Engineer: The target is a RelE/ParE family toxin from a type II toxin-antitoxin system in Alphaproteobacteria, possibly a single domain of it. Its sequence: MPHRVIYQPKAEDDLQKIITYIIERSGSAETAYQYVDRIKVFCDSFVTFPRRGTKRDDLRPGLRITNFERRVTIAFTVVNEIIFIARIFYAGRDVDRYFYEPLNDSEHDG

The binder is a nanobody, numbered sequentially along its chain, and starts as: EVQLVESGGGVVQPGGSLRLSCVASRILVSRRIMAWYRQTPGNQRDWLATILISGRTYYADSVKGRFTVSRDNAKNTVYLQMNSLRPEDTALYYCRDETGFYWGQGTLVTVSS

Predicted complex (target, then binder):
């Protein structure tokens, strides 16, 4: 199979947090897995439509961002026909905050 | 590539017990949310039990009190202890890595009355 979707370690950690959160809020592991499976199906579609979403080279060269059902933001890159899922943000988290560090402490060094 | 290999299935009488094993390669079960599912012909796979990275466990109502999920991190193995088996427990049983979306090939359990 020439097309692959690879979840980077931080994206796998993000998915663990999403699963745990949904289980705690709903009381249902099955609900959490069904939701995350729908995220997976959505990400699998990137092999067919790798140009989807918005380029955010300002955040990281080659980065693309798209939303799943308005509540999930998926950050990914495409390298040699492989889709790398970098992060999966749940519940409207600000993508910009995740890719930019505040400049407060480092500006005051020396 | 990640592989999950289930074993321990077989034929057992109603009221009997079986212990299923799922040996993982290229992932650490200690760092994954792992689950057990089963499937009967013509139906979707049904979730049965989950073990979180913390070791906390969750069960479907149909198996709660009869099935126990556990793991041995040194052997990189997840277990499903099945007690008080019933004919309706007859199915293919699958292990799954919930965060990597990997499935095993399944092990058959037959409970014959």
């Amino acid at each position: 199979m020439p097309h692959r979707v690879i979840y980077q370690p931080k994206a796998e950690d993000d998915l663990q947090k999403i699963i745990t959160y949904i289980i705690e809020r709903s009381g249902s592991a099955e609900t959490a897995y069904q939701y995350v499976d729908r995220i997976k199906v959505f990400c699998d579609s990137f092999v067919t439509f790798p140009r989807r979403g918005t380029k955010r080279d300002d955040l990281r060269p080659g980065l693309r961002i798209t939303n799943f059902e308005r509540r999930v933001t998926i950050a990914f890159t495409v390298v040699n026909e492989i889709i790398f899922i970098a992060r999966i943000f749940y519940a409207g988290r600000d993508v910009d905050r995740y890719f930019y560090e505040p400049l407060n402490d480092s500006e005051h060094d020396g | 590539e990640v592989q999950l290999v289930e074993s321990g299935g077989g034929v057992v009488q109603p009221g009997g017990s079986l212990r299923l094993s799922c040996v993982a390669s290229r992932i650490l079960v200690s760092r994954r949310i792992m689950a057990w599912y089963r499937q009967t012909p013509g139906n979707q796979r049904d979730w049965l039990a989950t073990i979180l990275i913390s070791g906390r466990t969750y069960y479907a109502d149909s198996v709660k009190g009869r099935f126990t999920v556990s793991r041995d991190n040194a052997k990189n193995t997840v277990y499903l202890q099945m007690n008080s088996l019933r004919p309706e427990d007859t199915a293919l049983y699958y292990c799954r890595d919930e965060t990597g979306f990997y499935w095993g090939q399944g092990t058959l359990v037959t409970v014959s009355s």

Where does it sit?

Analyst: On a mostly helical surface, running from E12 to E24 and from A29 to K40 of the target, with Y7 on a strand. Structures and effects on binding here all come from computation, not experiment.

Engineer: The binder's F101, in CDR3, rests against the target's Y7, L15, V36 and K40. Does F to I at position 101 improve predicted binding?

Analyst: No, it declines, and no reliable pose emerges. A smaller, branched side chain probably cannot cover this patch as a flat ring does.

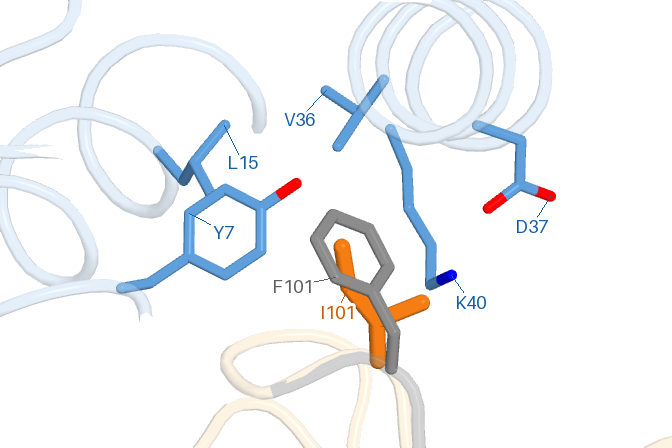
F to I at 101, overlaid on the parent pose near Y7, L15, V36, D37 and K40, with the old side chain gray, the new one orange and target residues blue. Each close-up shows one of several predicted models, with close polar atoms joined by dashes; only those that persist from model to model count as bonds in the text.

Engineer: Neighboring G100 only grazes the target's E12. Does the nanobody bind better with G to T at position 100?

Analyst: No, it is predicted to bind worse, and its placement is uncertain. The loop may need glycine's flexibility or small size.

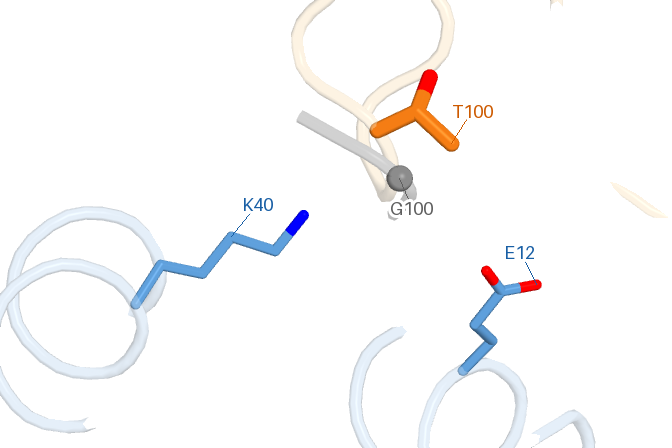
G to T at 100, with the target's E12 and K40.

Engineer: In CDR1, I33 lies against the target's Q16 and I19. Is I to F at position 33 better, worse or the same?

Analyst: Worse in the prediction, with no dependable pose. The ring may be too bulky against the helix.

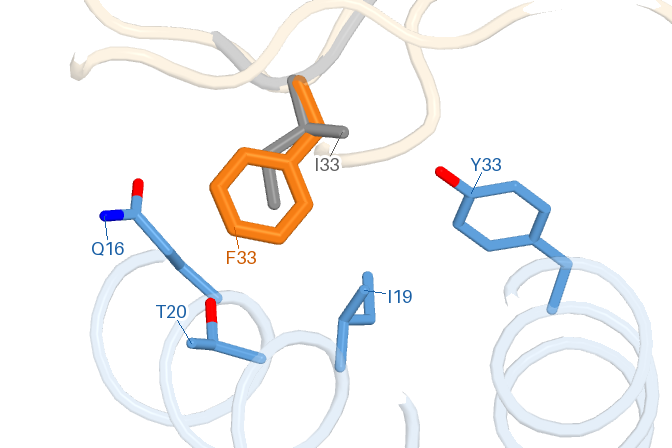
I to F at 33, overlaid on the parent pose near Q16, I19, T20 and Y33.

Engineer: T50, in CDR2, touches and hydrogen-bonds to the target's Y33. Is T to D at position 50 tolerated?

Analyst: No, predicted affinity falls and the pose is unresolved. Burying a charge beside that ring is probably costly.

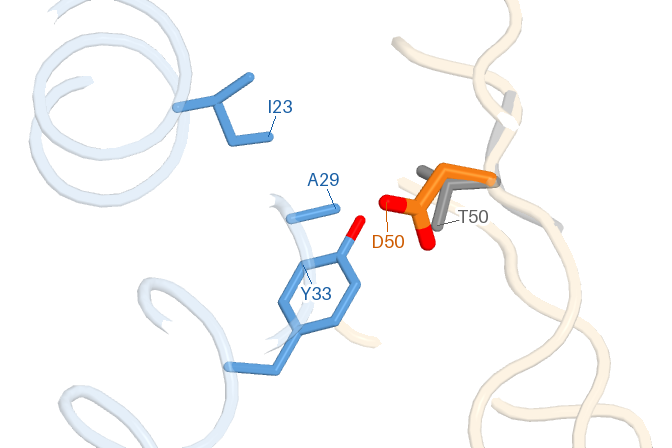
T to D at 50, overlaid on the parent pose near I23, A29 and Y33.

Engineer: I53, also in CDR2, leans on the target's Q16. Does I to S at position 53 improve on the parent sequence?

Analyst: No, predicted binding is on a par, so the parent stays. Serine makes no lasting contact, and the binder's T99 also leaves Q16. Those contacts seem to contribute little.

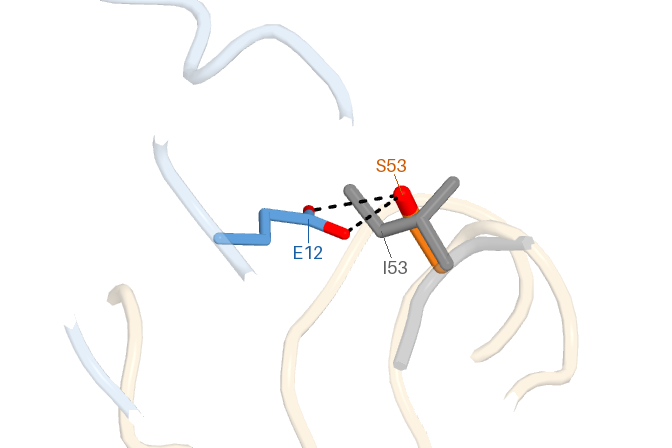
I to S at 53, with the old binder overlaid on the new pose, near the target's E12.

Engineer: Back to F101 and its patch of Y7, L15, V36 and K40. Is binding better with F to Y at position 101?

Analyst: No, it is modelled as worse, without a trustworthy pose. The added hydroxyl may fit poorly in this largely nonpolar spot.

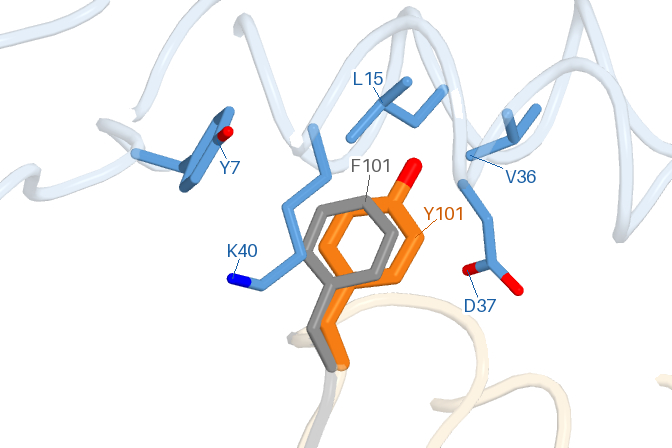
F to Y at 101, overlaid on the parent pose near Y7, L15, V36, D37 and K40.

Engineer: How does I to M at position 53, the residue against the target's Q16, compare with the parent?

Analyst: It is predicted to be worse, with no clear placement. Since serine is tolerated, extra length may be the trouble.

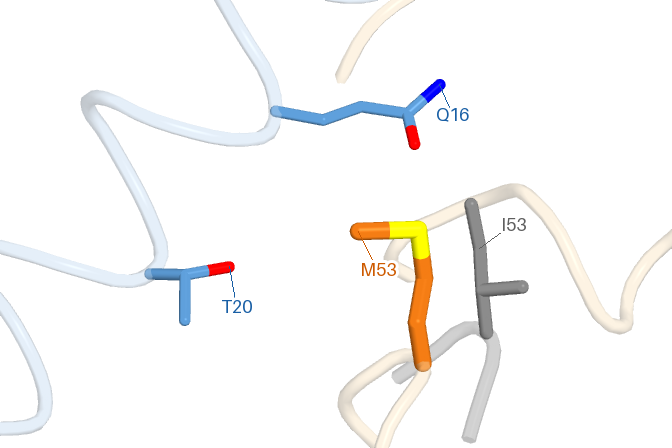
I to M at 53, with the target's Q16 and T20.

Engineer: Is F to W at position 101, on that same patch around the target's Y7 and L15, tolerated?

Analyst: Yes, and predicted affinity even improves, making this candidate the parent sequence. Tryptophan keeps phenylalanine's contacts and hydrogen-bonds to the target's D37, so its ring NH may help. The binder's I33 also gains a backbone hydrogen bond to Q16, and both I33 and A35 now touch the target's Y33.

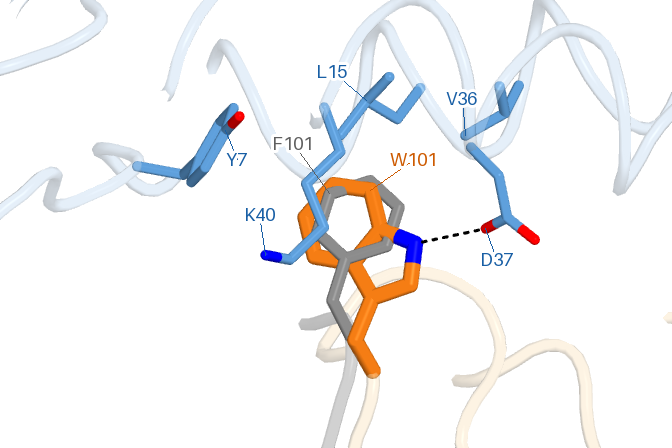
F to W at 101, with the target's Y7, L15, V36, D37 and K40.

Engineer: R31, in CDR1, hydrogen-bonds through its backbone to the target's Q16. Does R to K at position 31 improve binding?

Analyst: No, predicted binding declines sharply and the pose becomes unreliable. Lysine keeps both charge and backbone, so the contacts don't explain this.

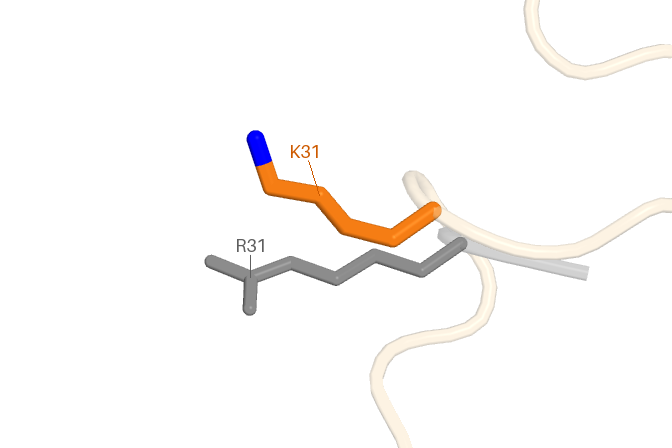
R to K at 31, with no target residue close enough to draw.

Engineer: E98, in CDR3, sits against the target's Y33. Does the nanobody bind better with E to G at position 98?

Analyst: Yes, far better in the prediction, and this becomes the parent. Glycine merely brushes the target's I19 and Y33, but its surroundings shift. The binder's T99 gains a backbone hydrogen bond to K40, W47 reaches E30, and R96 trades its salt bridge with D37 for contact with Y33. The binder's I33 and T50 stop packing against that tyrosine. Removing a bulky, charged side chain probably lets the surfaces settle together.

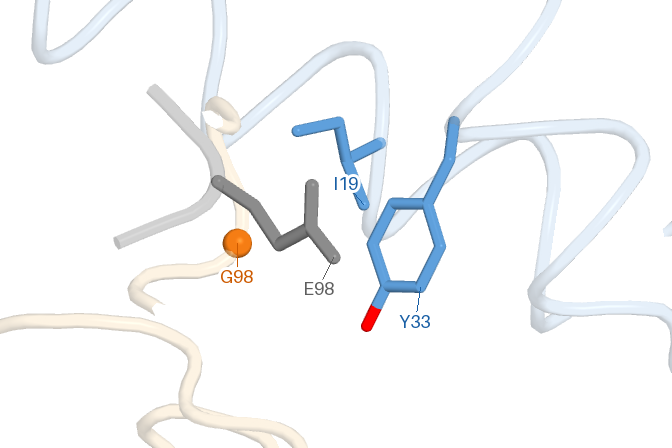
E to G at 98, with the target's I19 and Y33.

Engineer: R96, in CDR3, now lies against the target's Y33. Is R to W at position 96 better, worse or the same?

Analyst: Far worse, as computed. Tryptophan still touches Y33, and the binder's T99 regains Q16, so the contacts give no clear reason. Arginine's charge or flexibility may matter.

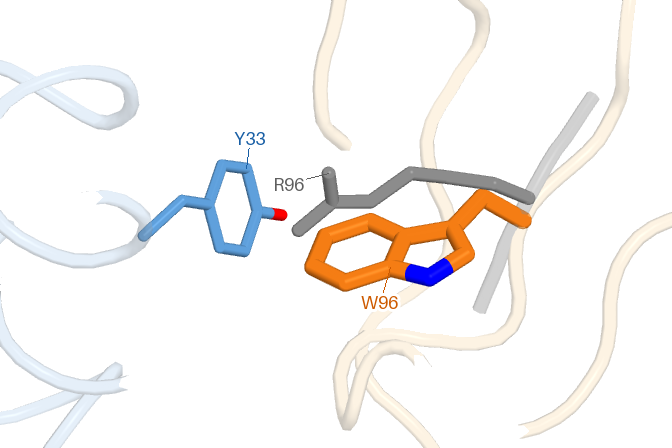
R to W at 96, with the target's Y33.

Engineer: T50 still hydrogen-bonds to the target's Y33. Is T to I at position 50 tolerated?

Analyst: No, predicted affinity drops. Isoleucine touches the target's I23, A29 and Y33 but cannot make that bond. Elsewhere, the binder's D97 backbone bonds to Y33, T99 meets E12, and A35 leaves Y33. Taken with aspartate, this suggests a preference for a small, neutral hydroxyl side chain.

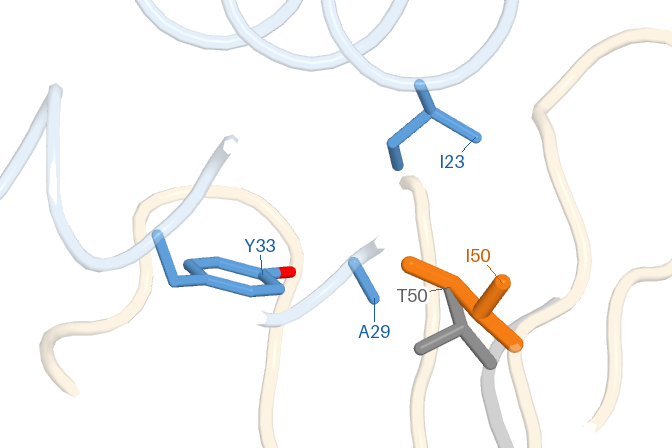
T to I at 50, with the target's I23, A29 and Y33.

Engineer: I33 now has a backbone bond to the target's Q16, besides touching Q16 and I19. Does I to F at position 33 improve this parent?

Analyst: No, predicted binding declines steeply, again with no settled pose. The mutations carried forward apparently make no room for a ring.

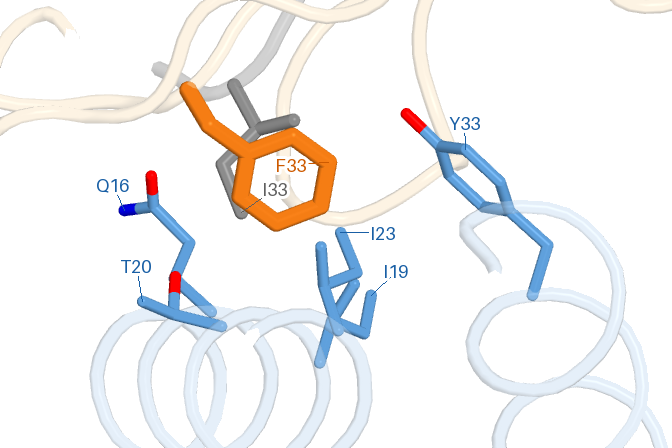
I to F at 33, with the target's Q16, I19, T20, I23 and Y33.

Engineer: Is binding better with I to Y at position 53, replacing the isoleucine beside the target's Q16?

Analyst: No, it is predicted to be much worse. Tyrosine finds no stable contact. As with methionine, a longer side chain seems to get in the way.

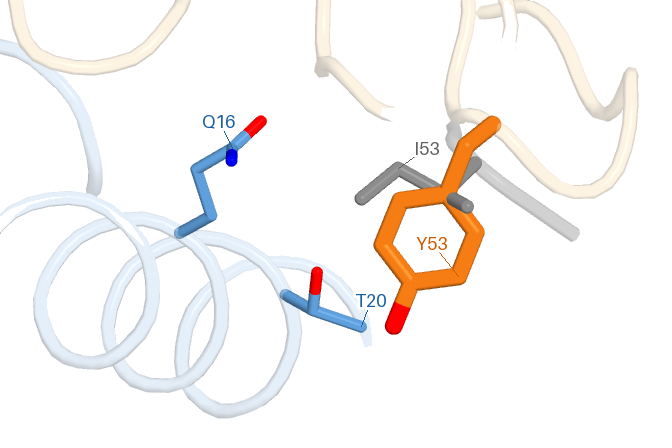
I to Y at 53, with the target's Q16 and T20.

Engineer: L52, in CDR2, skims the target's T20, I23 and E24. How does L to R at position 52 compare?

Analyst: Far worse in the prediction, with no credible pose. Arginine might in principle pair with E24, but a long, charged side chain may not fit here.

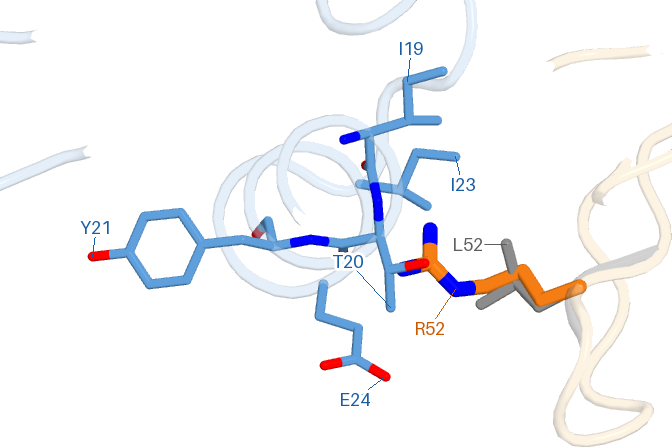
L to R at 52, overlaid on the parent pose near I19, T20, Y21, I23 and E24.

Engineer: W101 currently rests on the target's Y7, E12, L15 and K40. Is W to F at position 101 tolerated?

Analyst: Yes, and predicted affinity even rises, so this reversal is carried forward. Phenylalanine keeps those contacts, while the binder's Y102 now touches and hydrogen-bonds to E12. In the parent with G98, tryptophan already lacks its bond to D37, which may be why the preferred ring changes.

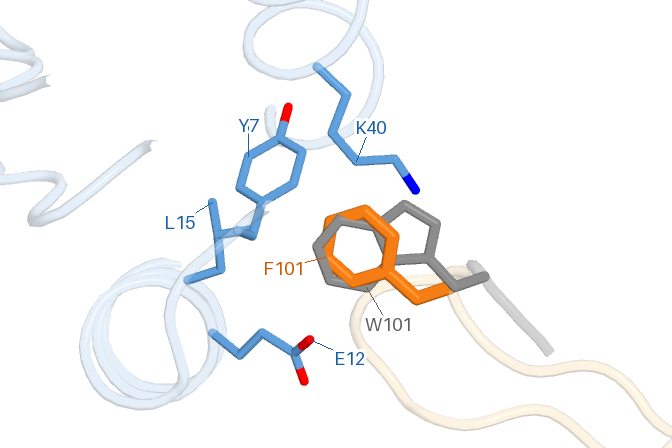
W to F at 101, with the target's Y7, E12, L15 and K40.

Engineer: G98 has only glancing contact with the target's I19 and Y33. Does G to L at position 98 improve binding?

Analyst: No, predicted binding declines greatly. Leucine presses against both residues, the binder's T99 gains L15 and Q16, and F101 swaps E12 for V36. However, the backbone bonds from I33 to Q16 and from T99 to K40 disappear. Like glutamate, leucine may hold the surfaces apart, suggesting that bulk matters beyond charge.

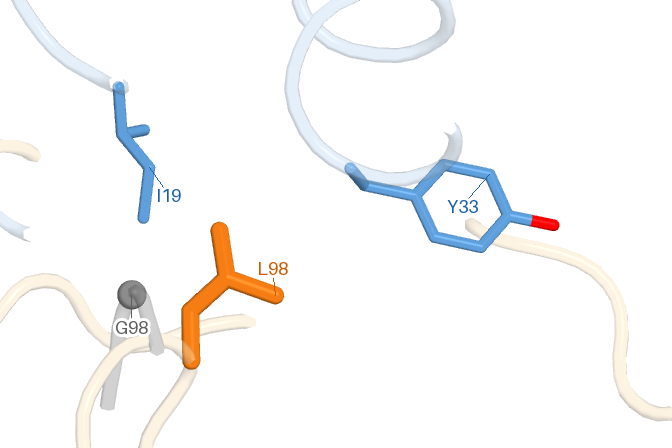
G to L at 98, with the target's I19 and Y33.

Engineer: Does the nanobody bind better with I to W at position 33, where isoleucine meets the target's Q16 and I19?

Analyst: No, it is modelled as far worse, and its position is uncertain. That matches phenylalanine and points again to limited space.

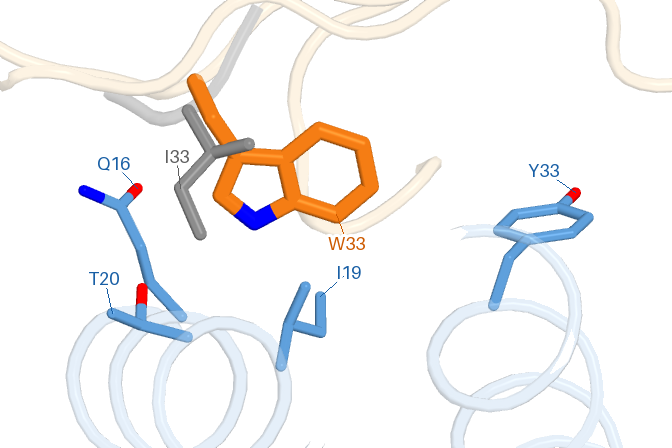
I to W at 33, with the target's Q16, I19, T20 and Y33.

Engineer: R32, in CDR1, forms a salt bridge with the target's E12. Is R to G at position 32 better, worse or the same?

Analyst: Far worse, by prediction. Glycine loses the bridge and hardly reaches Q16. The binder's R31 loses its bond to Q16, I33 shifts its packing from Q16 to T20, and W47 leaves Y33. New bonds from R96 to D37 and from the D97 backbone to Y33 don't compensate. The salt bridge probably anchors CDR1.

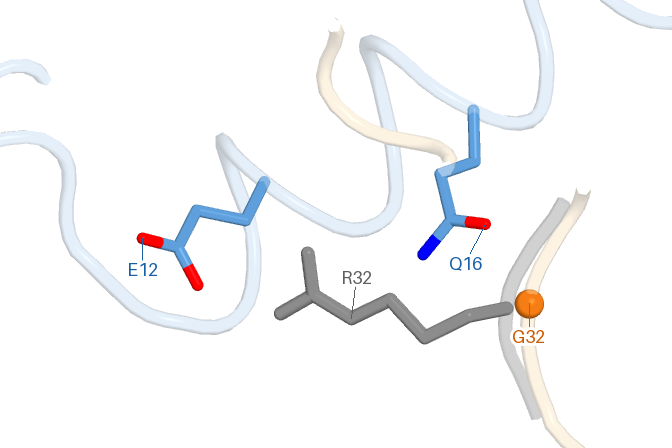
R to G at 32, with the target's E12 and Q16.

Engineer: Which design is best overall?

Analyst: The one with just E to G at position 98, since position 101 returns to phenylalanine. It is predicted to bind far better than the start, with a confidently modelled interface: EVQLVESGGGVVQPGGSLRLSCVASRILVSRRIMAWYRQTPGNQRDWLATILISGRTYYADSVKGRFTVSRDNAKNTVYLQMNSLRPEDTALYYCRDGTGFYWGQGTLVTVSS

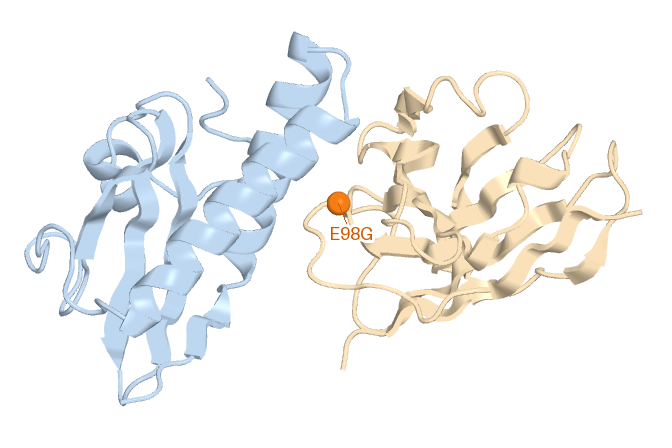
The final complex, with the target pale blue, the binder pale orange and the changed position as orange spheres.

Engineer: So what does this target want from a binder?

Analyst: The predictions favor a ring at binder position 101 over the target's Y7, L15 and K40, with phenylalanine ahead of tryptophan once 98 is glycine. They favor glycine at 98 and 100, with T99's backbone reaching K40. The target's E12 pairs with R32 and Y102, while Q16 bonds to the backbones of R31 and I33. The target's Y33 is held by W47, R96 and a hydrogen bond from T50, and I23 meets Y58.

They disfavor aromatics at 33, longer side chains at 53, isoleucine or tyrosine at 101, aspartate or isoleucine at 50, arginine at 52, and the replacements tried for arginines 31, 32 and 96. Above all, they favor leaving room at 98, where the smallest residue does best despite touching the least.